The target was a helix-turn-helix domain-containing protein from the Burkholderia cepacia complex, possibly one domain of a longer chain. Its site combined helices, offering both hydrophobic and charged side chains, with neighboring loops. The binder was a nanobody, numbered here sequentially along its chain. All structures were computed rather than measured, as was every judgment that a mutation raised, lowered or preserved binding.

Target sequence: MSKHHAHTEYFRDGLVVSPSGAELRAIRLSLSLTQPEAAKVVHVDTRTWQKWEGDERGMHPAYLELFLIKTGV

Starting nanobody: EVQLVESGGGLVQPGGSLTLSCAASGFSVSSDLMAWYRQAPGKKRELVAAITSSGEPAYMDSVKGRFTISRDNAKNSVYLQMNSLRAEDTAVYYCARFSPDDPDSESWGQGTLVTVSS

Computed backbone of the complex, before any changes:
């Protein structure tokens, strides 16, 4: 039940919205994934994932949606 | 300049098949995340299928087993093969491109209408 509310919060104007780095980190840790494992899910290198989590670079919402599909969230 | 041009939309009967094409220019389809989205009247735009830079596809549950996303690097194009079409597949279908390095670097086609009707 609460997962649907959290998942719904990522949608805006019919598209999944970008998470903050902190939100992305929380999602990854809830799945018990390391940063390299999470990066592999969406086929980016680990450094790219680390930049997303550190807010050095924003994660495009399409990558978040791909990540959620692949991990069953 | 990045451009995405969709084609192949049209009217089709339930159970029928249709192939959508997306011709890309200004970037290589193999370097970014490529996806098909759709928007039905009164509904939010939703992801249908995606293909990663490595060529791995992903599908929403509603289209798994019926739709196939593919990529032709030589033609710099992405395709959506749609089989066993249903009325609920009626929507405008959009080709989209997303960069892993820049969240503001996204591109969309103008869309192609698919109508599934008797």
């Amino acid at each position: 039940m609460s997962k649907h509310h959290a998942h719904t919060e990522y949608f805006r104007d019919g598209l999944v919205v970008s998470p903050s780095g902190a939100e992305l980190r929380a999602i990854r840790l809830s799945l018990s994934l390391t940063q390299p494992e999470a990066a592999k899910v969406v086929h980016v290198d680990t450094r790219t994932w680390q930049k997303w989590e550190g807010d050095e670079r924003g994660m495009h919402p399409a990558y978040l949606e791909l990540f959620l599909i692949k991990t069953g969230v | 300049e990045v451009q995405l041009v969709e084609s192949g939309g049209g009217l089709v009967q339930p159970g029928g098949s249709l192939t959508l094409s997306c011709a890309a220019s200004g970037f290589s389809v193999s370097s970014d995340l490529m996806a098909w989205y759709r928007q039905a009247p009164g509904k939010k735009r939703e992801l249908v299928a995606a293909i990663t830079s490595s060529g791995e596809p992903a599908y929403m549950d509603s289209v798994k087993g019926r739709f196939t996303i593919s990529r032709d690097n030589a033609k710099n194009s992405v395709y959506l093969q749609m089989n066993s079409l249903r009325a609920e597949d009626t929507a405008v279908y959009y080709c989209a491109r997303f960069s892993p390095d820049d969240p503001d670097s996204e591109s969309w086609g103008q869309g192609t209408l698919v109508t599934v009707s008797s």

In the starting model, Leu33 of the binder's CDR1 rested against target Ala62, Tyr63 and Leu66. CDR2 gathered around target His43 and Lys70, while CDR3 covered Trp52 and much of the stretch from Arg57 to Tyr63. The framework reached target Gly14, Leu15, Glu65 and Ile69. Each design was made from the best one so far, called the current lead.

Due to S54T, the predicted interaction was neither reinforced nor undermined. Binder Ser54 in CDR2 hydrogen-bonded to target His43, and threonine kept that bond while adding some packing against the same residue. The extra contact brought no clear benefit, so the starting nanobody remained the current lead.

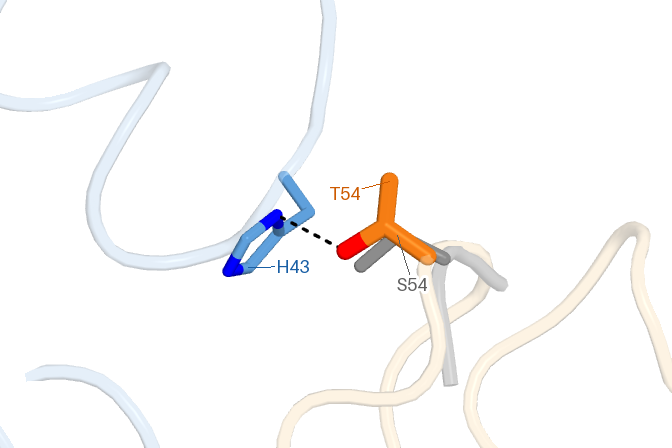
S54T beside target His43, with the old side chain in gray, the new one in orange and the target residue in blue. Only one of the repeated predictions is pictured each time, with dashes for its possible hydrogen bonds; the description keeps to bonds found in a majority of the models.

For L33E, modelled binding deteriorated relative to the current lead. Leucine had nestled against target Ala62, Tyr63 and Leu66, whereas the glutamate variant could not be placed reliably. A charge is costly to bury on such a nonpolar surface, which probably explains the loss. Leucine was kept.

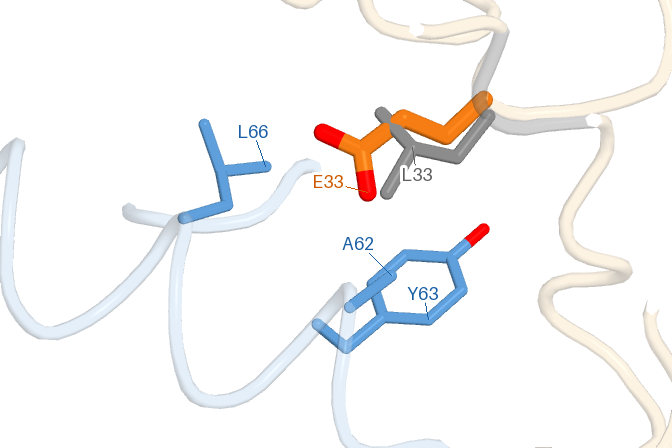
L33E laid onto the earlier design's pose, with target Ala62, Tyr63 and Leu66.

By the model's reckoning, the P100A+P103I design was a stronger binder, and it became the current lead. In CDR3, Ala100 preserved proline's backbone hydrogen bond to target Trp52 and its contact with Tyr63. Ile103 still touched target Gly58 and His60 and also reached Met59, while binder Ser53 gained a hydrogen bond to the backbone of target His43. Broader packing or a less constrained loop may have helped, but this design could not separate the two mutations.

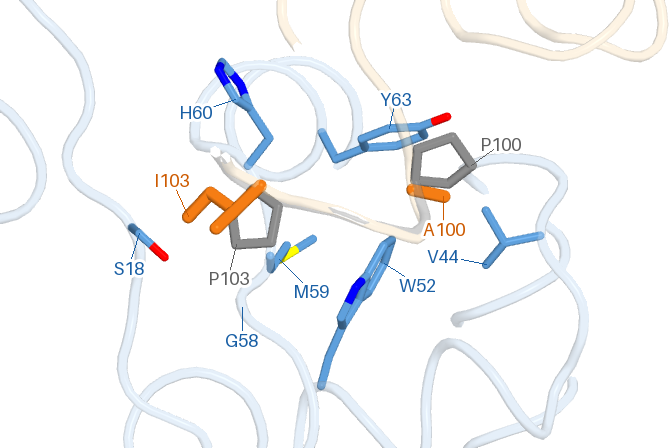
P100A+P103I with target residues including Trp52, Gly58, Met59, His60 and Tyr63.

Following E56W, the target was expected to be bound less well than by the current lead. Binder Glu56 in CDR2 had formed a salt bridge with target Lys70 and a hydrogen bond to His43. Tryptophan still lay against both but made neither polar interaction. A new contact between binder Lys44 and target Asp13 apparently failed to compensate, and the mutation was dropped.

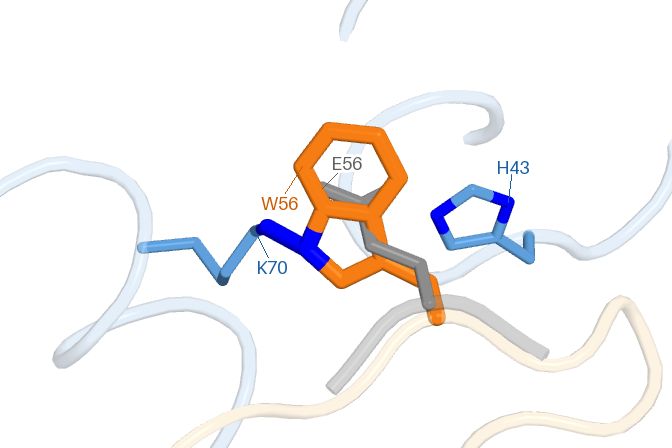
E56W with target His43 and Lys70.

The computed effect of L33Y+E106I on binding was strongly detrimental, and neither mutation was kept. Binder Leu33 had contacted target Ala62, Tyr63 and Leu66, with a backbone hydrogen bond to Tyr63, and Glu106 in CDR3 had hydrogen-bonded to target His60. The variant had no dependable binding geometry. Tyrosine may have crowded the helix, and an isoleucine side chain cannot hydrogen-bond, so either could have been responsible.

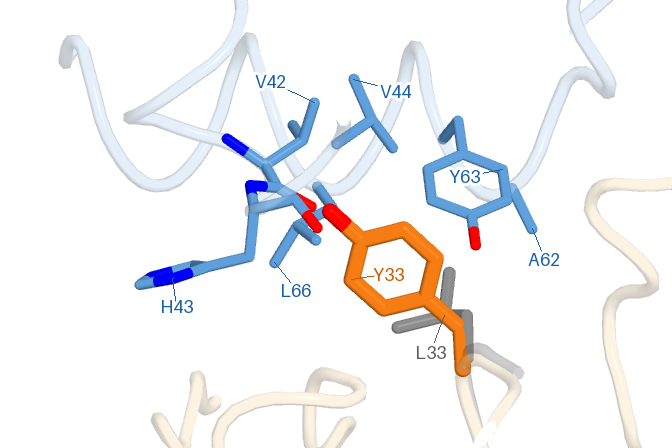
L33Y laid onto the earlier design's pose, near target His43, Ala62, Tyr63 and Leu66.

With T52V, the modelled interaction was essentially undisturbed. Valine has nearly the shape of threonine and leaned on target His43 as binder Thr52 had, suggesting that the hydroxyl at this CDR2 position contributed little. The current lead stayed as it was.

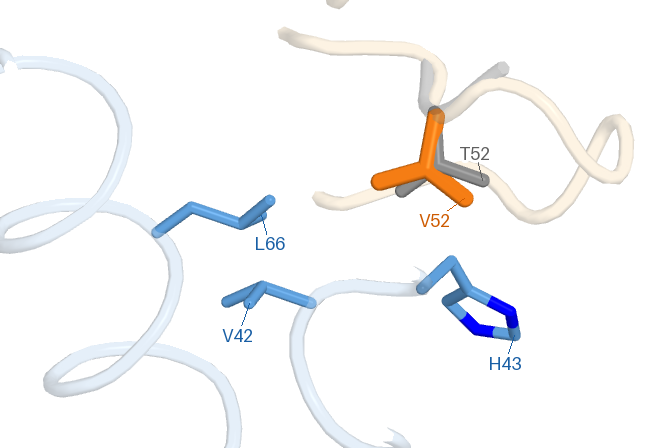
T52V with target Val42, His43 and Leu66.

For F98D, predicted binding deteriorated sharply against the current lead. Binder Phe98 in CDR3 had covered target His60 and Ala62, and with aspartate no convincing complex emerged. Exchanging a broad aromatic ring for a short carboxylate probably removed packing and put a charge where water was scarce. Phenylalanine was retained.

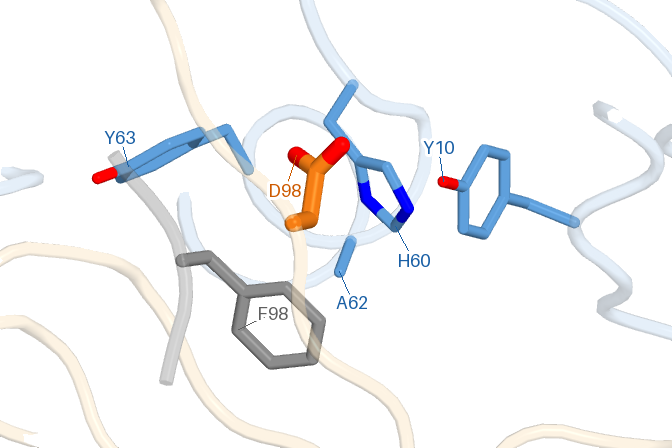
F98D with target Tyr10, His60, Ala62 and Tyr63.

The model rated T52S+S53T about as good a binder as the current lead, which stayed in place. The smaller Ser52 still touched target His43, and Thr53 kept serine's hydrogen bond to that residue's backbone. These conservative CDR2 exchanges seemed to preserve what the target loop needed.

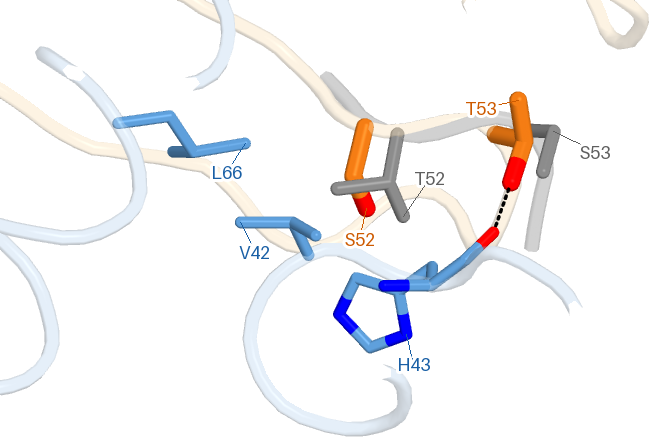
T52S+S53T with target Val42, His43 and Leu66.

After I103P+E106D, the target was predicted to be held more weakly, and the pair was set aside. Binder Ile103 had spanned target Gly58, Met59 and His60, with Glu106 hydrogen-bonded to His60, but the variant's placement was too uncertain to assign contacts. Restoring proline may have reduced packing, and the shorter aspartate may have fallen short of the histidine.

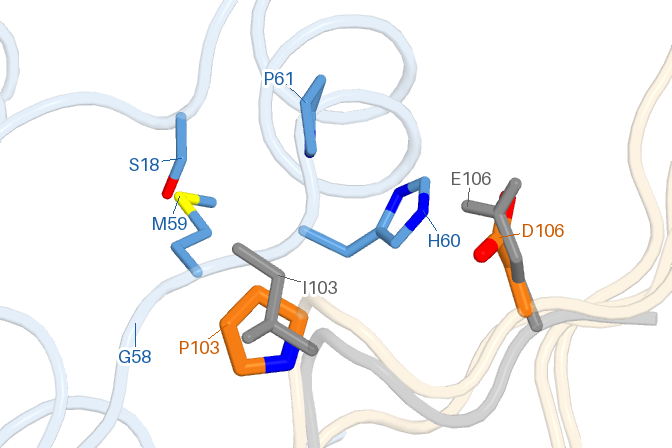
I103P+E106D with target Ser18, Gly58, Met59, His60 and Pro61.

The effect of I103Q on computed binding was detrimental. Glutamine kept the contact with target Gly58 but lost Met59 and His60. Binder Ser53 also lost its bond to the backbone of target His43, and binder Asp101 stopped packing against target Arg57. This single mutation suggested that a branched, nonpolar side chain suited the loop better than a flexible amide, and Ile103 stayed.

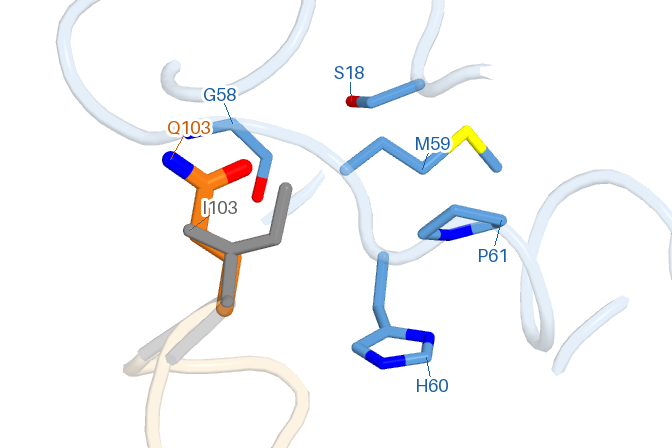
I103Q with target Ser18, Gly58, Met59, His60 and Pro61.

Due to L33I, the predicted interaction was undermined. Isoleucine still met target Tyr63 and Leu66 but lost Ala62 and the backbone hydrogen bond to Tyr63. Elsewhere, binder Tyr37 gained a hydrogen bond to target Glu65 and binder Ile103 reached target Pro61, without rescuing the design. Since the two isomers are similarly hydrophobic, shape probably mattered here, and leucine was kept.

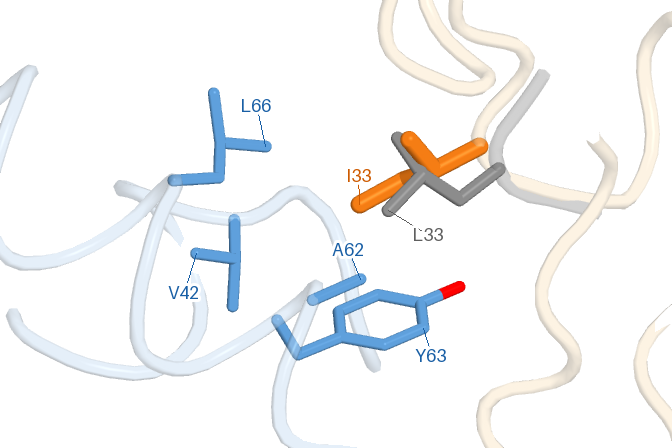
L33I with target Val42, Ala62, Tyr63 and Leu66.

For A100E, modelled binding fell far below that of the current lead. Binder Ala100 had sat against target Tyr63 with a backbone hydrogen bond to Trp52, and the glutamate variant found no trustworthy position on the target. A longer, charged side chain was probably hard to accommodate beside these aromatic residues. It was not carried forward.

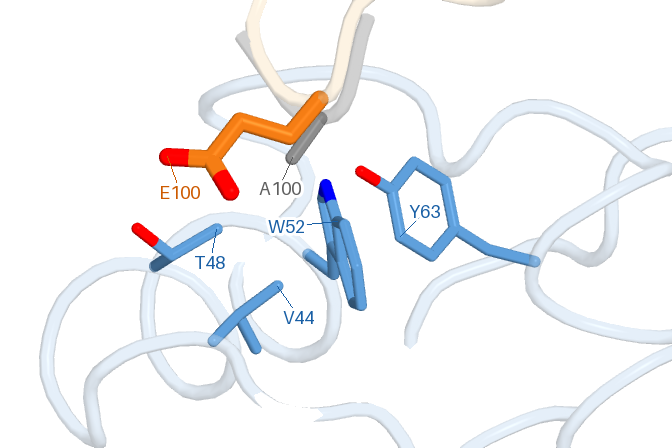
A100E with target Val44, Thr48, Trp52 and Tyr63.

By the model's reckoning, A100W+E106Q was a much weaker binder than the current lead, and it was discarded. The complex was too uncertain to show what became of binder Ala100's contacts with target Trp52 and Tyr63, or of binder Glu106's bond to target His60. Glutamine can still hydrogen-bond, which made tryptophan's bulk the likelier cause, though this pair alone could not establish that.

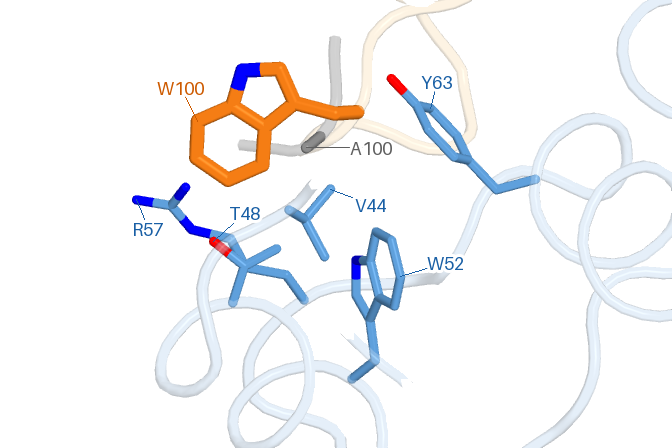
A100W, from A100W+E106Q, with target Val44, Thr48, Trp52, Arg57 and Tyr63.

Following D32Y, the target was expected to be bound better, and this design became the current lead. Binder Asp32 in CDR1 had only grazed target Tyr63, and tyrosine made no consistent contact with the target. The contacts therefore did not explain the gain, although an effect on the binder's own loops was possible.

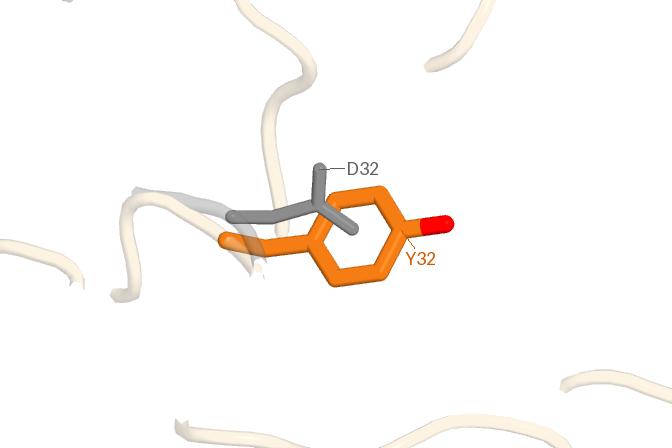
D32Y, with no target residue close enough to be drawn.

The predicted effect of A100W alone was severely detrimental. Tryptophan kept the backbone hydrogen bond to target Trp52 and the contact with Tyr63, and even reached Thr48, but neighboring binder Asp101 lost its salt bridge with target Arg57. The large ring may have shifted CDR3, trading a useful charge pair for extra packing. Tryptophan was thus harmful without any change at binder position 106, and alanine remained.

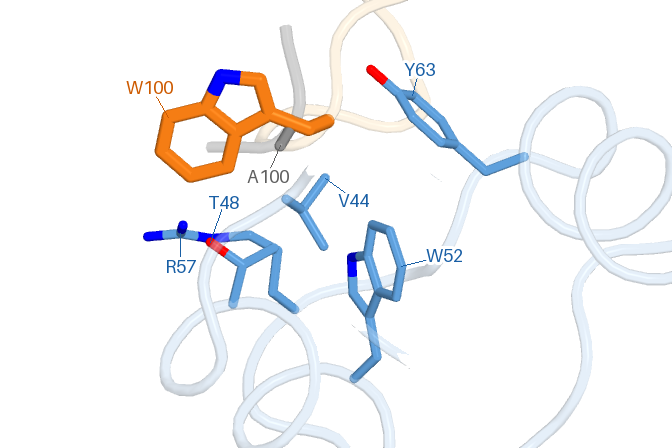
A100W with target Val44, Thr48, Trp52, Arg57 and Tyr63.

Owing to S105D, the computed interaction was reinforced, and the mutation joined the current lead. Neither serine nor aspartate at this CDR3 position touched the target persistently, so direct contacts offered no explanation. A change in loop conformation or longer-range electrostatics could have contributed.

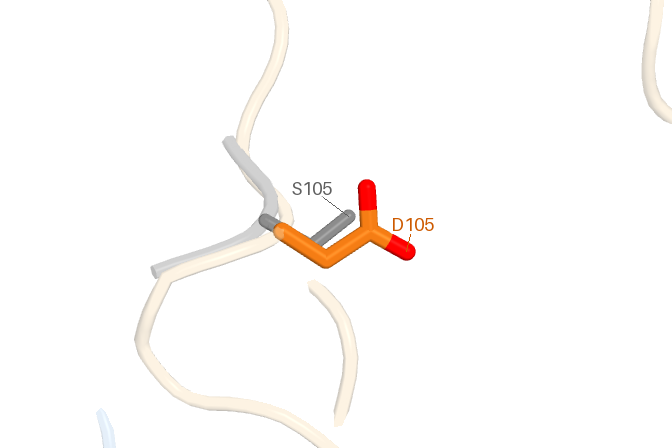
S105D, with no target residue near enough to be shown.

For S53T+S54T, predicted binding improved over the current lead, and both mutations were kept. Binder Ser53 by then only brushed target His43, whereas Thr53 hydrogen-bonded to its backbone, and Thr54 retained serine's bond and packing with that histidine. Binder Lys44 gained packing against target Asp13 and a bond to its backbone, while binder Glu56 lost its bond to His43. The branched threonines may have steadied CDR2. Each had appeared earlier in a neutral design, so the benefit may have depended on their pairing or on the intervening mutations.

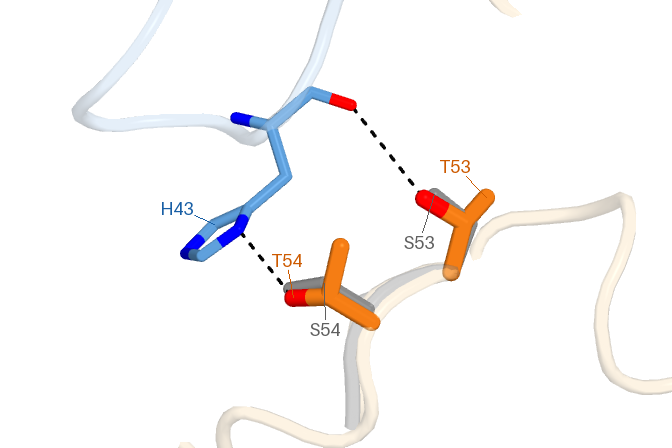
S53T+S54T with target His43.

That design was the best overall. It carried D32Y+S53T+S54T+P100A+P103I+S105D and was predicted to bind far better than the starting nanobody.

Final nanobody: EVQLVESGGGLVQPGGSLTLSCAASGFSVSSYLMAWYRQAPGKKRELVAAITTTGEPAYMDSVKGRFTISRDNAKNSVYLQMNSLRAEDTAVYYCARFSADDIDDESWGQGTLVTVSS

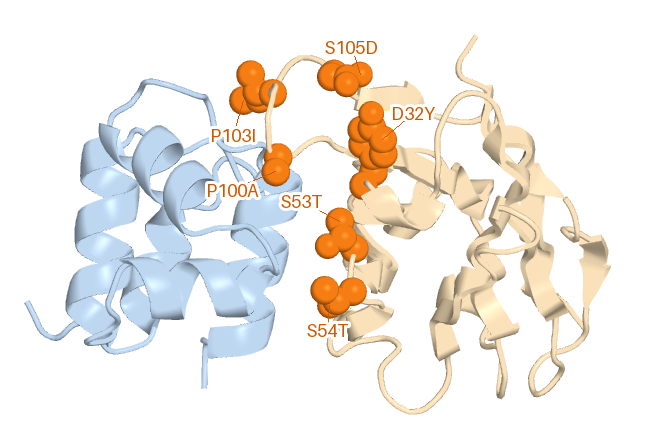
The whole final complex, with the target in pale blue, the binder in pale orange and the side chains that differ from the start as orange spheres.

Taken together, the predictions favored a closely fitted nonpolar center over target His60, Ala62 and Tyr63. On the binder, that meant leucine at 33, where even isoleucine fell short, and phenylalanine rather than aspartate at 98. A small residue suited position 100, leaving the backbone bonded to target Trp52 and binder Asp101 paired with target Arg57. Isoleucine at 103 covered the target loop from Gly58 to His60 better than glutamine did.

Around that center, the models favored polar partners. Binder Glu56 paired with target Lys70, and threonines at 53 and 54 hydrogen-bonded to target His43, while position 52 tolerated the small side chains tried. Binder Glu106 bonded to target His60, although its importance was never tested alone. Framework Lys44, Leu47 and Met60 extended the interface but were never varied, and Tyr32 and Asp105 helped without lasting target contacts. The predictions argued against acidic side chains at binder positions 33, 98 and 100, against bulk at 100, and against large aromatics that cost a salt bridge.